Biochemist: A helix of the target presents a tyrosine to our 93-residue minibinder. The target is a putative DNA binding domain of the excisionase family, from Micrococcaceae.

Target sequence: MDGSKAIDPKEAETVDNYTKPQQRWQNEAMPRFLTLADVAEQLQINSPQAYALVRSGELKAIQVGGRGQWRIEEKMLEQYIEDRYAEASRMIQEAKSKTSQP

Starting binder: LLEEIRAAQRKYSPELSRLFVEDLLRTEDPAAFMADVQMDPHFLVAVLAFLLGLGAERQIRELRREAEAPDDEDGEARRRVARRFVRVVRRLQ

This is the structural model for those sequences.
């Protein structure tokens, strides 16, 4: 919560070691895994479509319970979403440069 | 019903159906796998249409035979899968 400075992650880590313990116990001690239903709800798609993302390899996941269940780490979903945002931004930017003055 | 098949094929690719069947046959816990994926009617139809396109009569019999090989609760899940497929096939006729 304390944001005394907007920081570059690399430089902040060397200076800000003690300000990260709260995040540390939440994130490092217990990585959160999602089900296919959780992914579907967050992306607003149906569950077979979430299964497709996992099986295509676009969304990294593991199987547990004798290959009965798929589990997706939260950071993998966040990475997937970031990748989708970056791709969409590139498409919009390319379209803008083409339509500067028809 | 034919319109349902066309809608399912537009929504779900045959490749996804192939992967799903592969996983379903390989899993040690079909009930947990089916609950985890949470099938919808269009996906069920897409999977069945895929199976019919591959001479699925034998494959449906194999799935039913596996569902009838009870190891506790796993056999019940396999029978439930087989019943769903039979219902969909009956609707296709």
């Amino acid at each position: 919560m304390d944001g005394s400075k907007a920081i570059d992650p690399k430089e902040a880590e060397t200076v800000d070691n003690y300000t990260k313990p709260q995040q540390r116990w939440q994130n490092e001690a217990m990585p959160r895994f999602l089900t296919l239903a959780d992914v579907a709800e967050q992306l607003q798609i149906n569950s077979p479509q979430a299964y497709a993302l996992v099986r295509s390899g676009e969304l990294k996941a593991i199987q547990v319970g004798g290959r009965g269940q798929w589990r997706i780490e939260e950071k993998m979903l966040e990475q997937y979403i970031e990748d989708r945002y970056a791709e969409a931004s590139r498409m919009i930017q390319e379209a803008k440069s083409k339509t500067s003055q028809p | 019903l034919l319109e349902e098949i066309r809608a399912a094929q537009r929504k779900y690719s045959p490749e996804l159906s192939r992967l799903f069947v592969e996983d379903l046959l390989r899993t040690e816990d079909p009930a947990a796998f089916m609950a985890d994926v949470q099938m919808d009617p269009h996906f069920l139809v897409a999977v069945l249409a895929f199976l019919l396109g591959l001479g699925a009569e034998r494959q449906i019999r194999e799935l039913r035979r596996e569902a009838e090989a009870p190891d506790d609760e796993d056999g019940e899940a396999r029978r439930r899968v087989a019943r769903r497929f039979v219902r969909v096939v009956r609707r296709l006729q």

What surrounds that tyrosine?

Structural biologist: Target Y51 shares its helix with P48 and R55, near a G65–R67 loop and a G68–R71 strand. All structures and outcomes here are computed, so experiments might show something different.

Biochemist: In the model, does A56G/D74E in the binder tighten or loosen the complex?

Structural biologist: It tightens the modelled complex and becomes the parent sequence. Neither position touches the target steadily, before or after. Binder Y12 gains packing on target Q49, but the contacts offer no clear explanation.

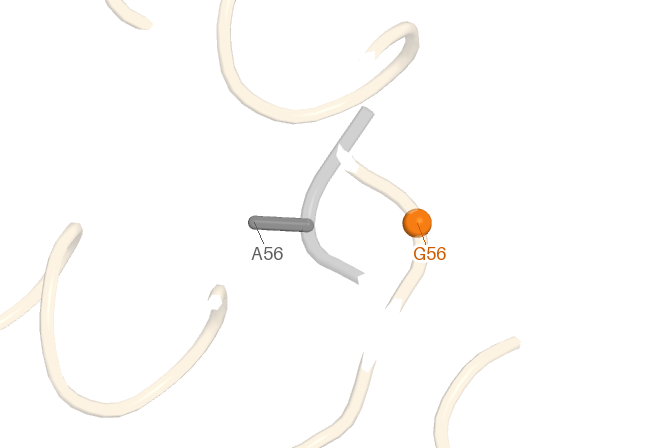
A56G with no target residue near enough to draw; close-ups show old side chains gray, new ones orange and target residues blue. Throughout, dashed lines are the polar contacts of just the one model drawn; the text follows the consensus of the predictions, so the two can differ.

Biochemist: Does Y12Q/D40Y weaken or strengthen binding?

Structural biologist: It greatly weakens predicted binding, and no reliable pose emerges. Binder Y12 hydrogen-bonds to target N46 and lies against P48 and Q49, a surface glutamine may cover poorly. Bulk replacing the peripheral binder D40 could also matter.

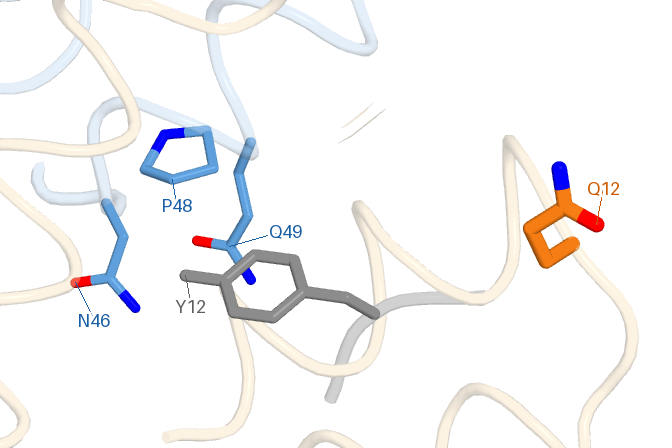
Y12Q overlaid on the parent's pose, with target N46, P48 and Q49.

Biochemist: Is binding better after L16F/F33L, or not?

Structural biologist: It is predicted to be far worse. Binder F16 keeps leucine's contacts with target Y51 and A52 and adds P48. Binder L33 retains the backbone hydrogen bond to target G68 but loses Y51, perhaps lacking the ring's reach.

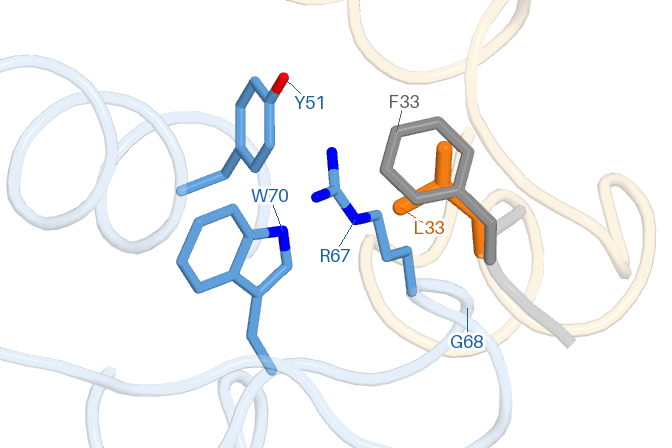
F33L with target Y51, R67, G68 and W70.

Biochemist: Does Y12W/D29H tend to improve or spoil binding?

Structural biologist: It spoils predicted binding badly. Binder W12 rests on target P48 and Y51, giving up Q49 and the N46 hydrogen bond, and binder F43 leaves P48. The larger ring may disturb this corner, while binder position 29 remains marginal.

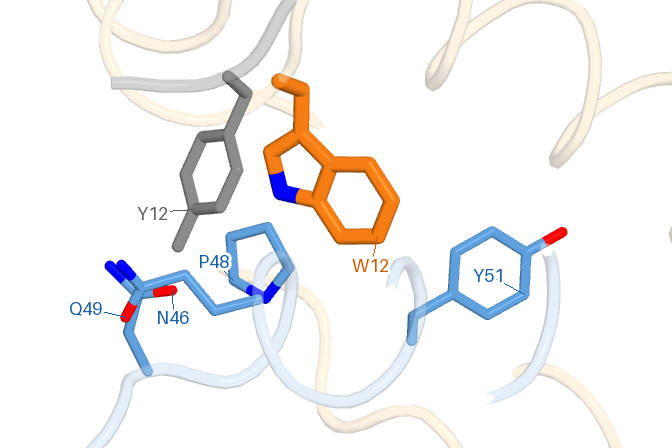
Y12W with target N46, P48, Q49 and Y51.

Biochemist: How would you classify R26E/T27K for affinity: enhancing, neutral or detrimental?

Structural biologist: Strongly detrimental, as modelled. Binder E26 removes a like charge near target R67 but finds no steady partner. Binder K27 loses threonine's hydrogen bonds to the target backbone at G66 and R67, and binder E28 loses its bond to G66. Releasing that loop may outweigh any electrostatic relief.

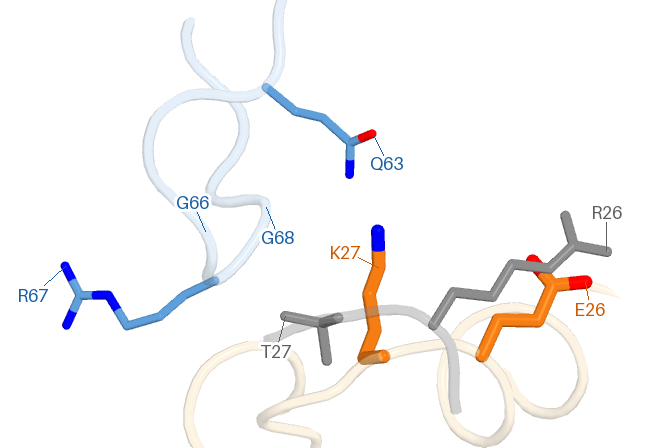
R26E/T27K with target Q63, G66, R67 and G68.

Biochemist: Does A32W/F33L tighten or loosen the complex?

Structural biologist: It loosens the computed complex. Binder W32 reaches target R67 and Q69, where alanine makes little contact. But binder L33 loses both Y51 packing and the G68 backbone bond to the target, and the added surface apparently cannot compensate.

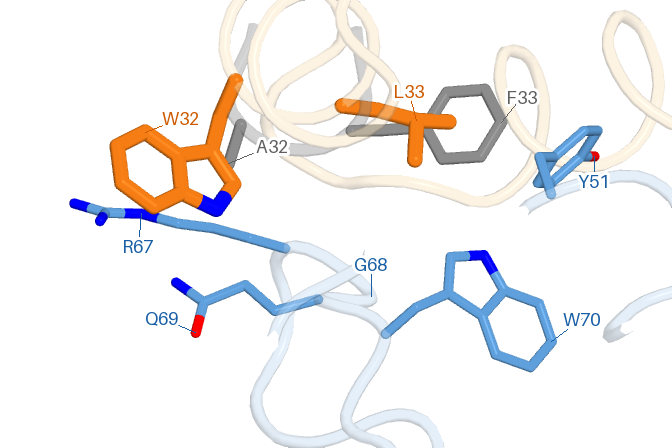
A32W/F33L with target Y51, R67, G68, Q69 and W70.

Biochemist: Does D23H/F43S strengthen binding or weaken it?

Structural biologist: It weakens it sharply in the prediction, leaving the pose uncertain. Binder D23 hydrogen-bonds to target Y51 and forms a salt bridge with R55, which needs a negative charge that histidine lacks. Serine also removes the binder ring covering target P48, so either loss could be responsible.

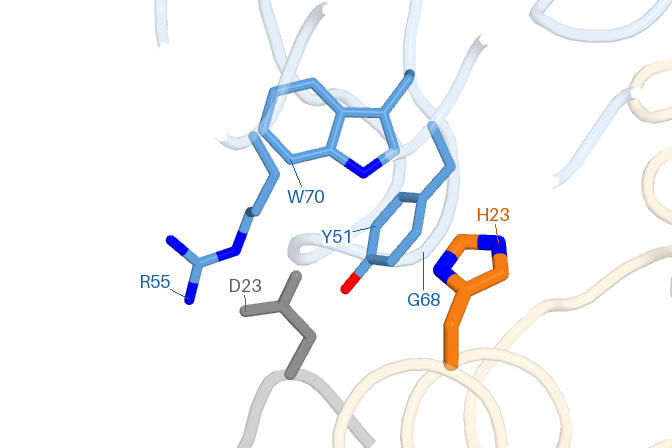
D23H overlaid on the parent's pose, with target Y51, R55, G68 and W70.

Biochemist: Is binding any better with L16S/D36E?

Structural biologist: No, it is expected to be much worse, with no dependable pose. Serine is small and polar for binder L16's place against target Y51 and A52. Binder D36 touches target Q69, bonds to the W70 backbone and pairs with R71; glutamate keeps the charge but may overshoot.

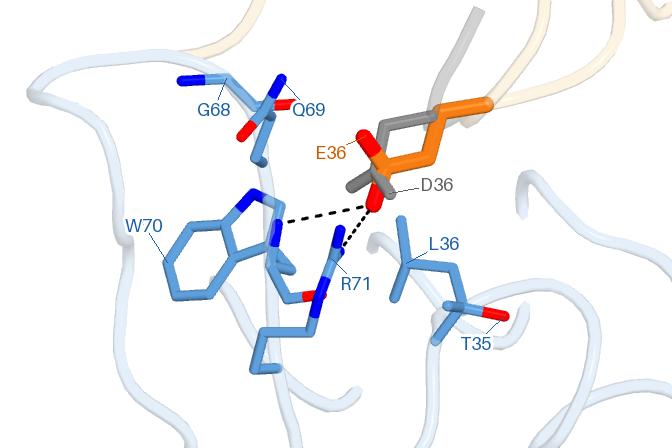
D36E with target T35, L36 and G68 through R71.

Biochemist: Does K11R/T27Q improve or spoil binding?

Structural biologist: It spoils modelled binding severely. Binder R11, like lysine, only grazes target N46 and Q49. Binder Q27 loses the bonds to target G66 and R67, and binder E28 again releases G66. With T27K, this suggests that threonine's short reach suits the loop backbone.

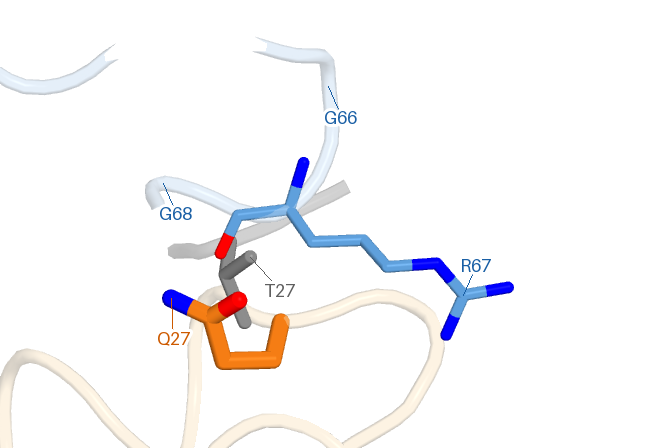
T27Q with target G66, R67 and G68.

Biochemist: Is F20V/D23Y enhancing, neutral or detrimental?

Structural biologist: Highly detrimental to predicted affinity, and the binder cannot be placed reliably. Valine removes the binder F20 ring from target Y51, while tyrosine replaces the carboxylate linking target Y51 and R55. Both plausibly undermine the same patch.

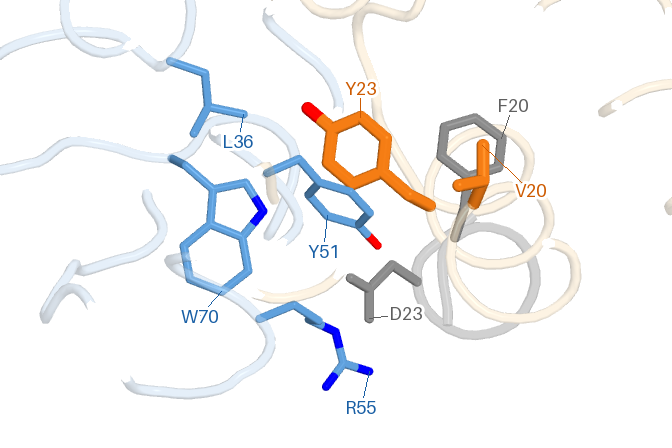
F20V/D23Y overlaid on the parent's pose, with target L36, Y51, R55 and W70.

Biochemist: Is the complex tighter or looser with L16I/A32W?

Structural biologist: Much looser in the model, with no trustworthy pose. Isoleucine branches closer to the backbone than leucine and may fit poorly against target Y51 and A52. Binder W32, however, adds bulk near target Q69 at the same time.

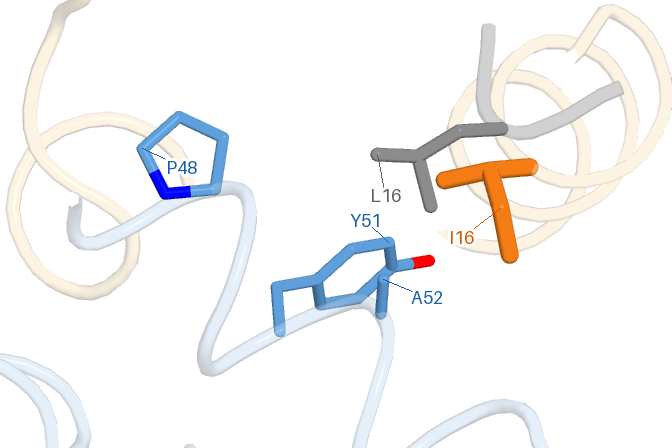
L16I with target P48, Y51 and A52.

Biochemist: Does L16M/D29S weaken or strengthen binding?

Structural biologist: It weakens computed binding greatly. Binder M16 keeps target A52 but trades Y51 for P48, suggesting that shape matters beyond hydrophobicity. Binder S29 loses aspartate's faint touch on the target loop, and binder T27 loses its bond to target G66.

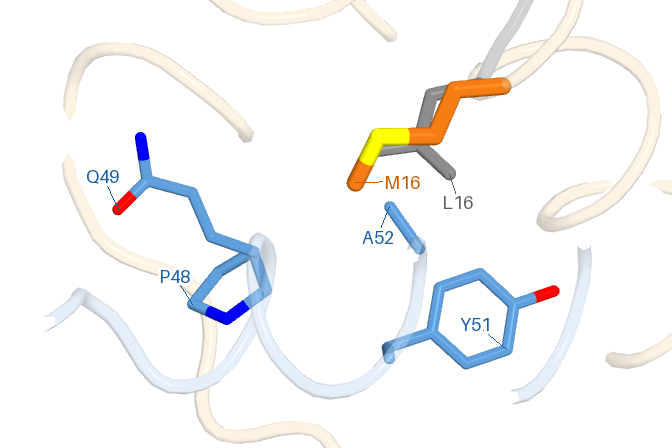
L16M with target P48, Q49, Y51 and A52.

Biochemist: Is binding better after Y12W/V37R, or not?

Structural biologist: It is predicted to be far worse, without a credible pose. Binder V37 sits against target Y51, with a backbone-mediated hydrogen bond to S47. A long, charged arginine may not fit there, though binder W12 also displaces the tyrosine that contacts target N46.

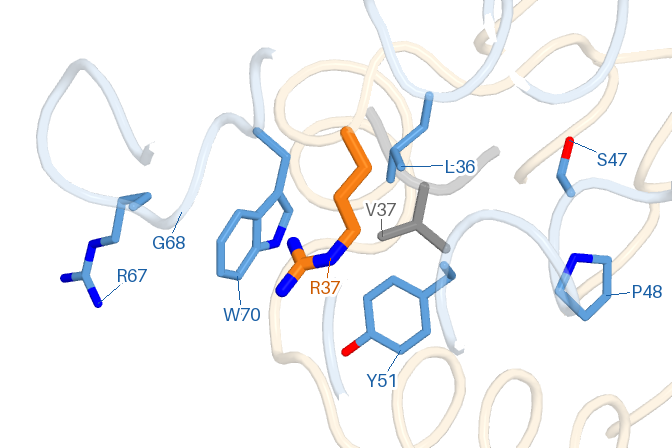
V37R with target L36, S47, P48, Y51, R67, G68 and W70.

Biochemist: Does L19I/H42P tend to improve or spoil binding?

Structural biologist: It improves predicted binding and becomes the parent sequence. Binder I19 still leans on target R55, and binder A32 now packs against target Q69. Yet the backbone bonds from binder 19 and 20 to target Y51 disappear, as does binder E22's salt bridge to R55. Binder position 42 has no steady target contact with either residue, so the gain is unexplained.

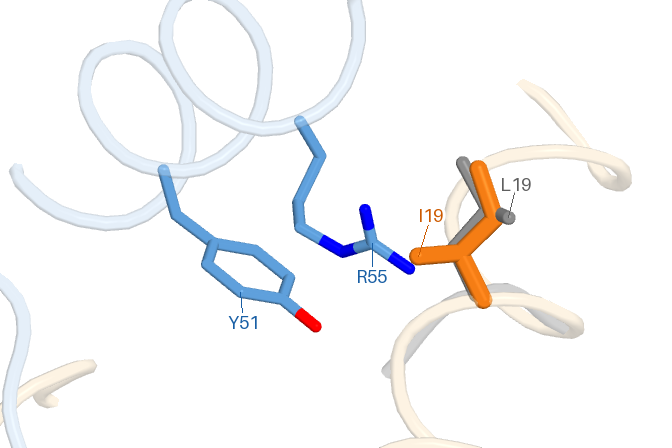
L19I with target Y51 and R55.

Biochemist: How does A32E/F33W classify for affinity?

Structural biologist: As strongly detrimental, in the model. Binder E32 contacts target R67 in place of Q69, and binder W33 keeps target Y51 and G68. However, binder D36 loses its bond to target W70, and binder V37 leaves Y51. The bigger ring may crowd those neighbours.

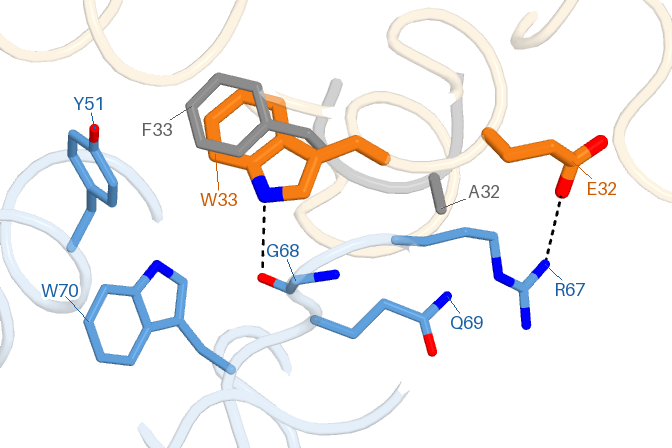
A32E/F33W with target Y51, R67, G68, Q69 and W70.

Biochemist: Does F33H/D40Q tighten or loosen the complex?

Structural biologist: It loosens the modelled complex greatly. Binder H33 preserves phenylalanine's contacts, though with a more polar ring. In this parent, binder D40 hydrogen-bonds to target N46 and touches P48, and glutamine does neither. Binder V37 also loses its bond to target S47. Either change could contribute.

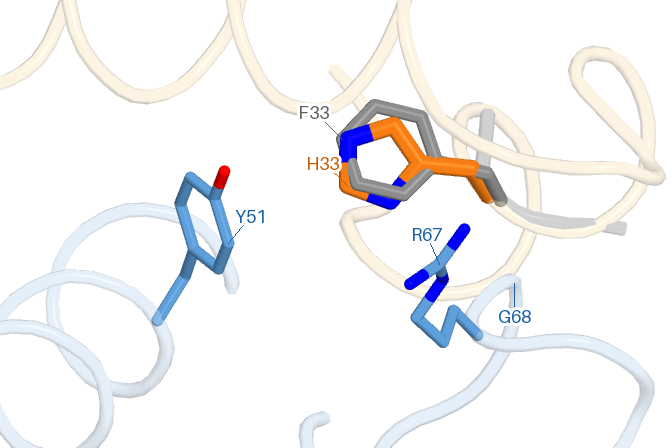
F33H with target Y51, R67 and G68.

Biochemist: Does K11L/F33I weaken or strengthen binding?

Structural biologist: It weakens predicted binding. Binder position 11 stays peripheral. Binder I33 still touches target G68 but loses that backbone bond and the Y51 packing, while binder E28 leaves target G66. As with leucine, an aliphatic side chain seems unable to span this gap.

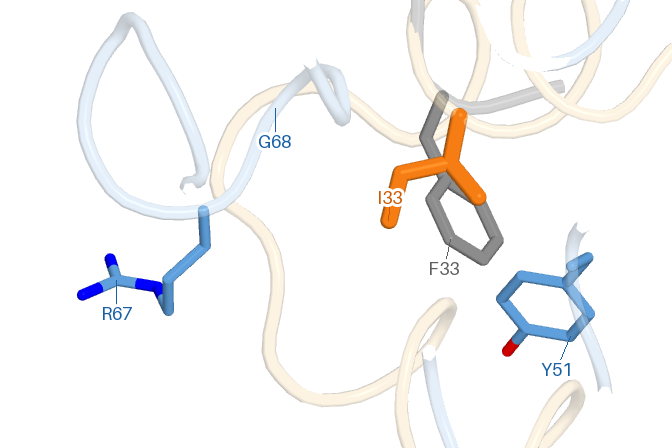
F33I with target Y51, R67 and G68.

Biochemist: Which design is best overall?

Structural biologist: The one carrying A56G/D74E/L19I/H42P. It is predicted to bind far better than the start, with a confidently modelled interface.

Final binder: LLEEIRAAQRKYSPELSRIFVEDLLRTEDPAAFMADVQMDPPFLVAVLAFLLGLGGERQIRELRREAEAPDDEEGEARRRVARRFVRVVRRLQ

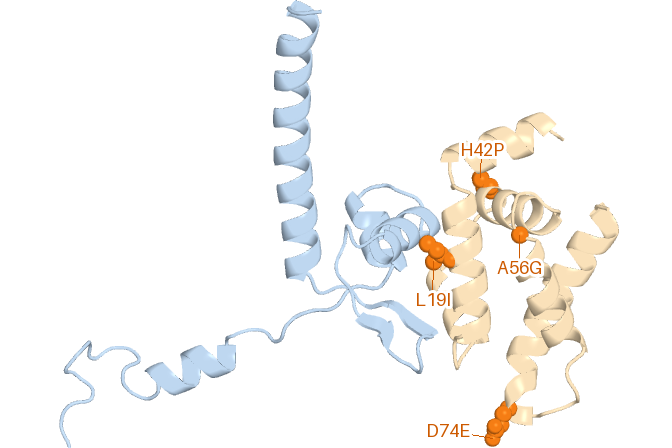
The final complex, with the target pale blue, the binder pale orange and changed side chains as orange spheres.

Biochemist: What does this target want from a binder?

Structural biologist: The predictions favor surrounding target Y51 with hydrophobic binder side chains: leucine at 16, phenylalanines at 20 and 33, and valine at 37. Binder D23 links target Y51 to R55, which also has binder I19 against it. Binder Y12 and F43 cover target P48, with binder D40 bonding to N46.

They also favor short polar side chains facing the target's backbone: binder T27 at G66 and R67, and binder D36 at W70, with its charge meeting R71. The backbones of binder E28 and F33 bond to target G66 and G68.

Mutants that lengthen binder 27 or 36, remove the charge at 23, or replace 12, 16 or 33 all fare worse in the models, so those changes look best avoided. Since every mutant carries a pair of changes, each single-position preference remains an inference.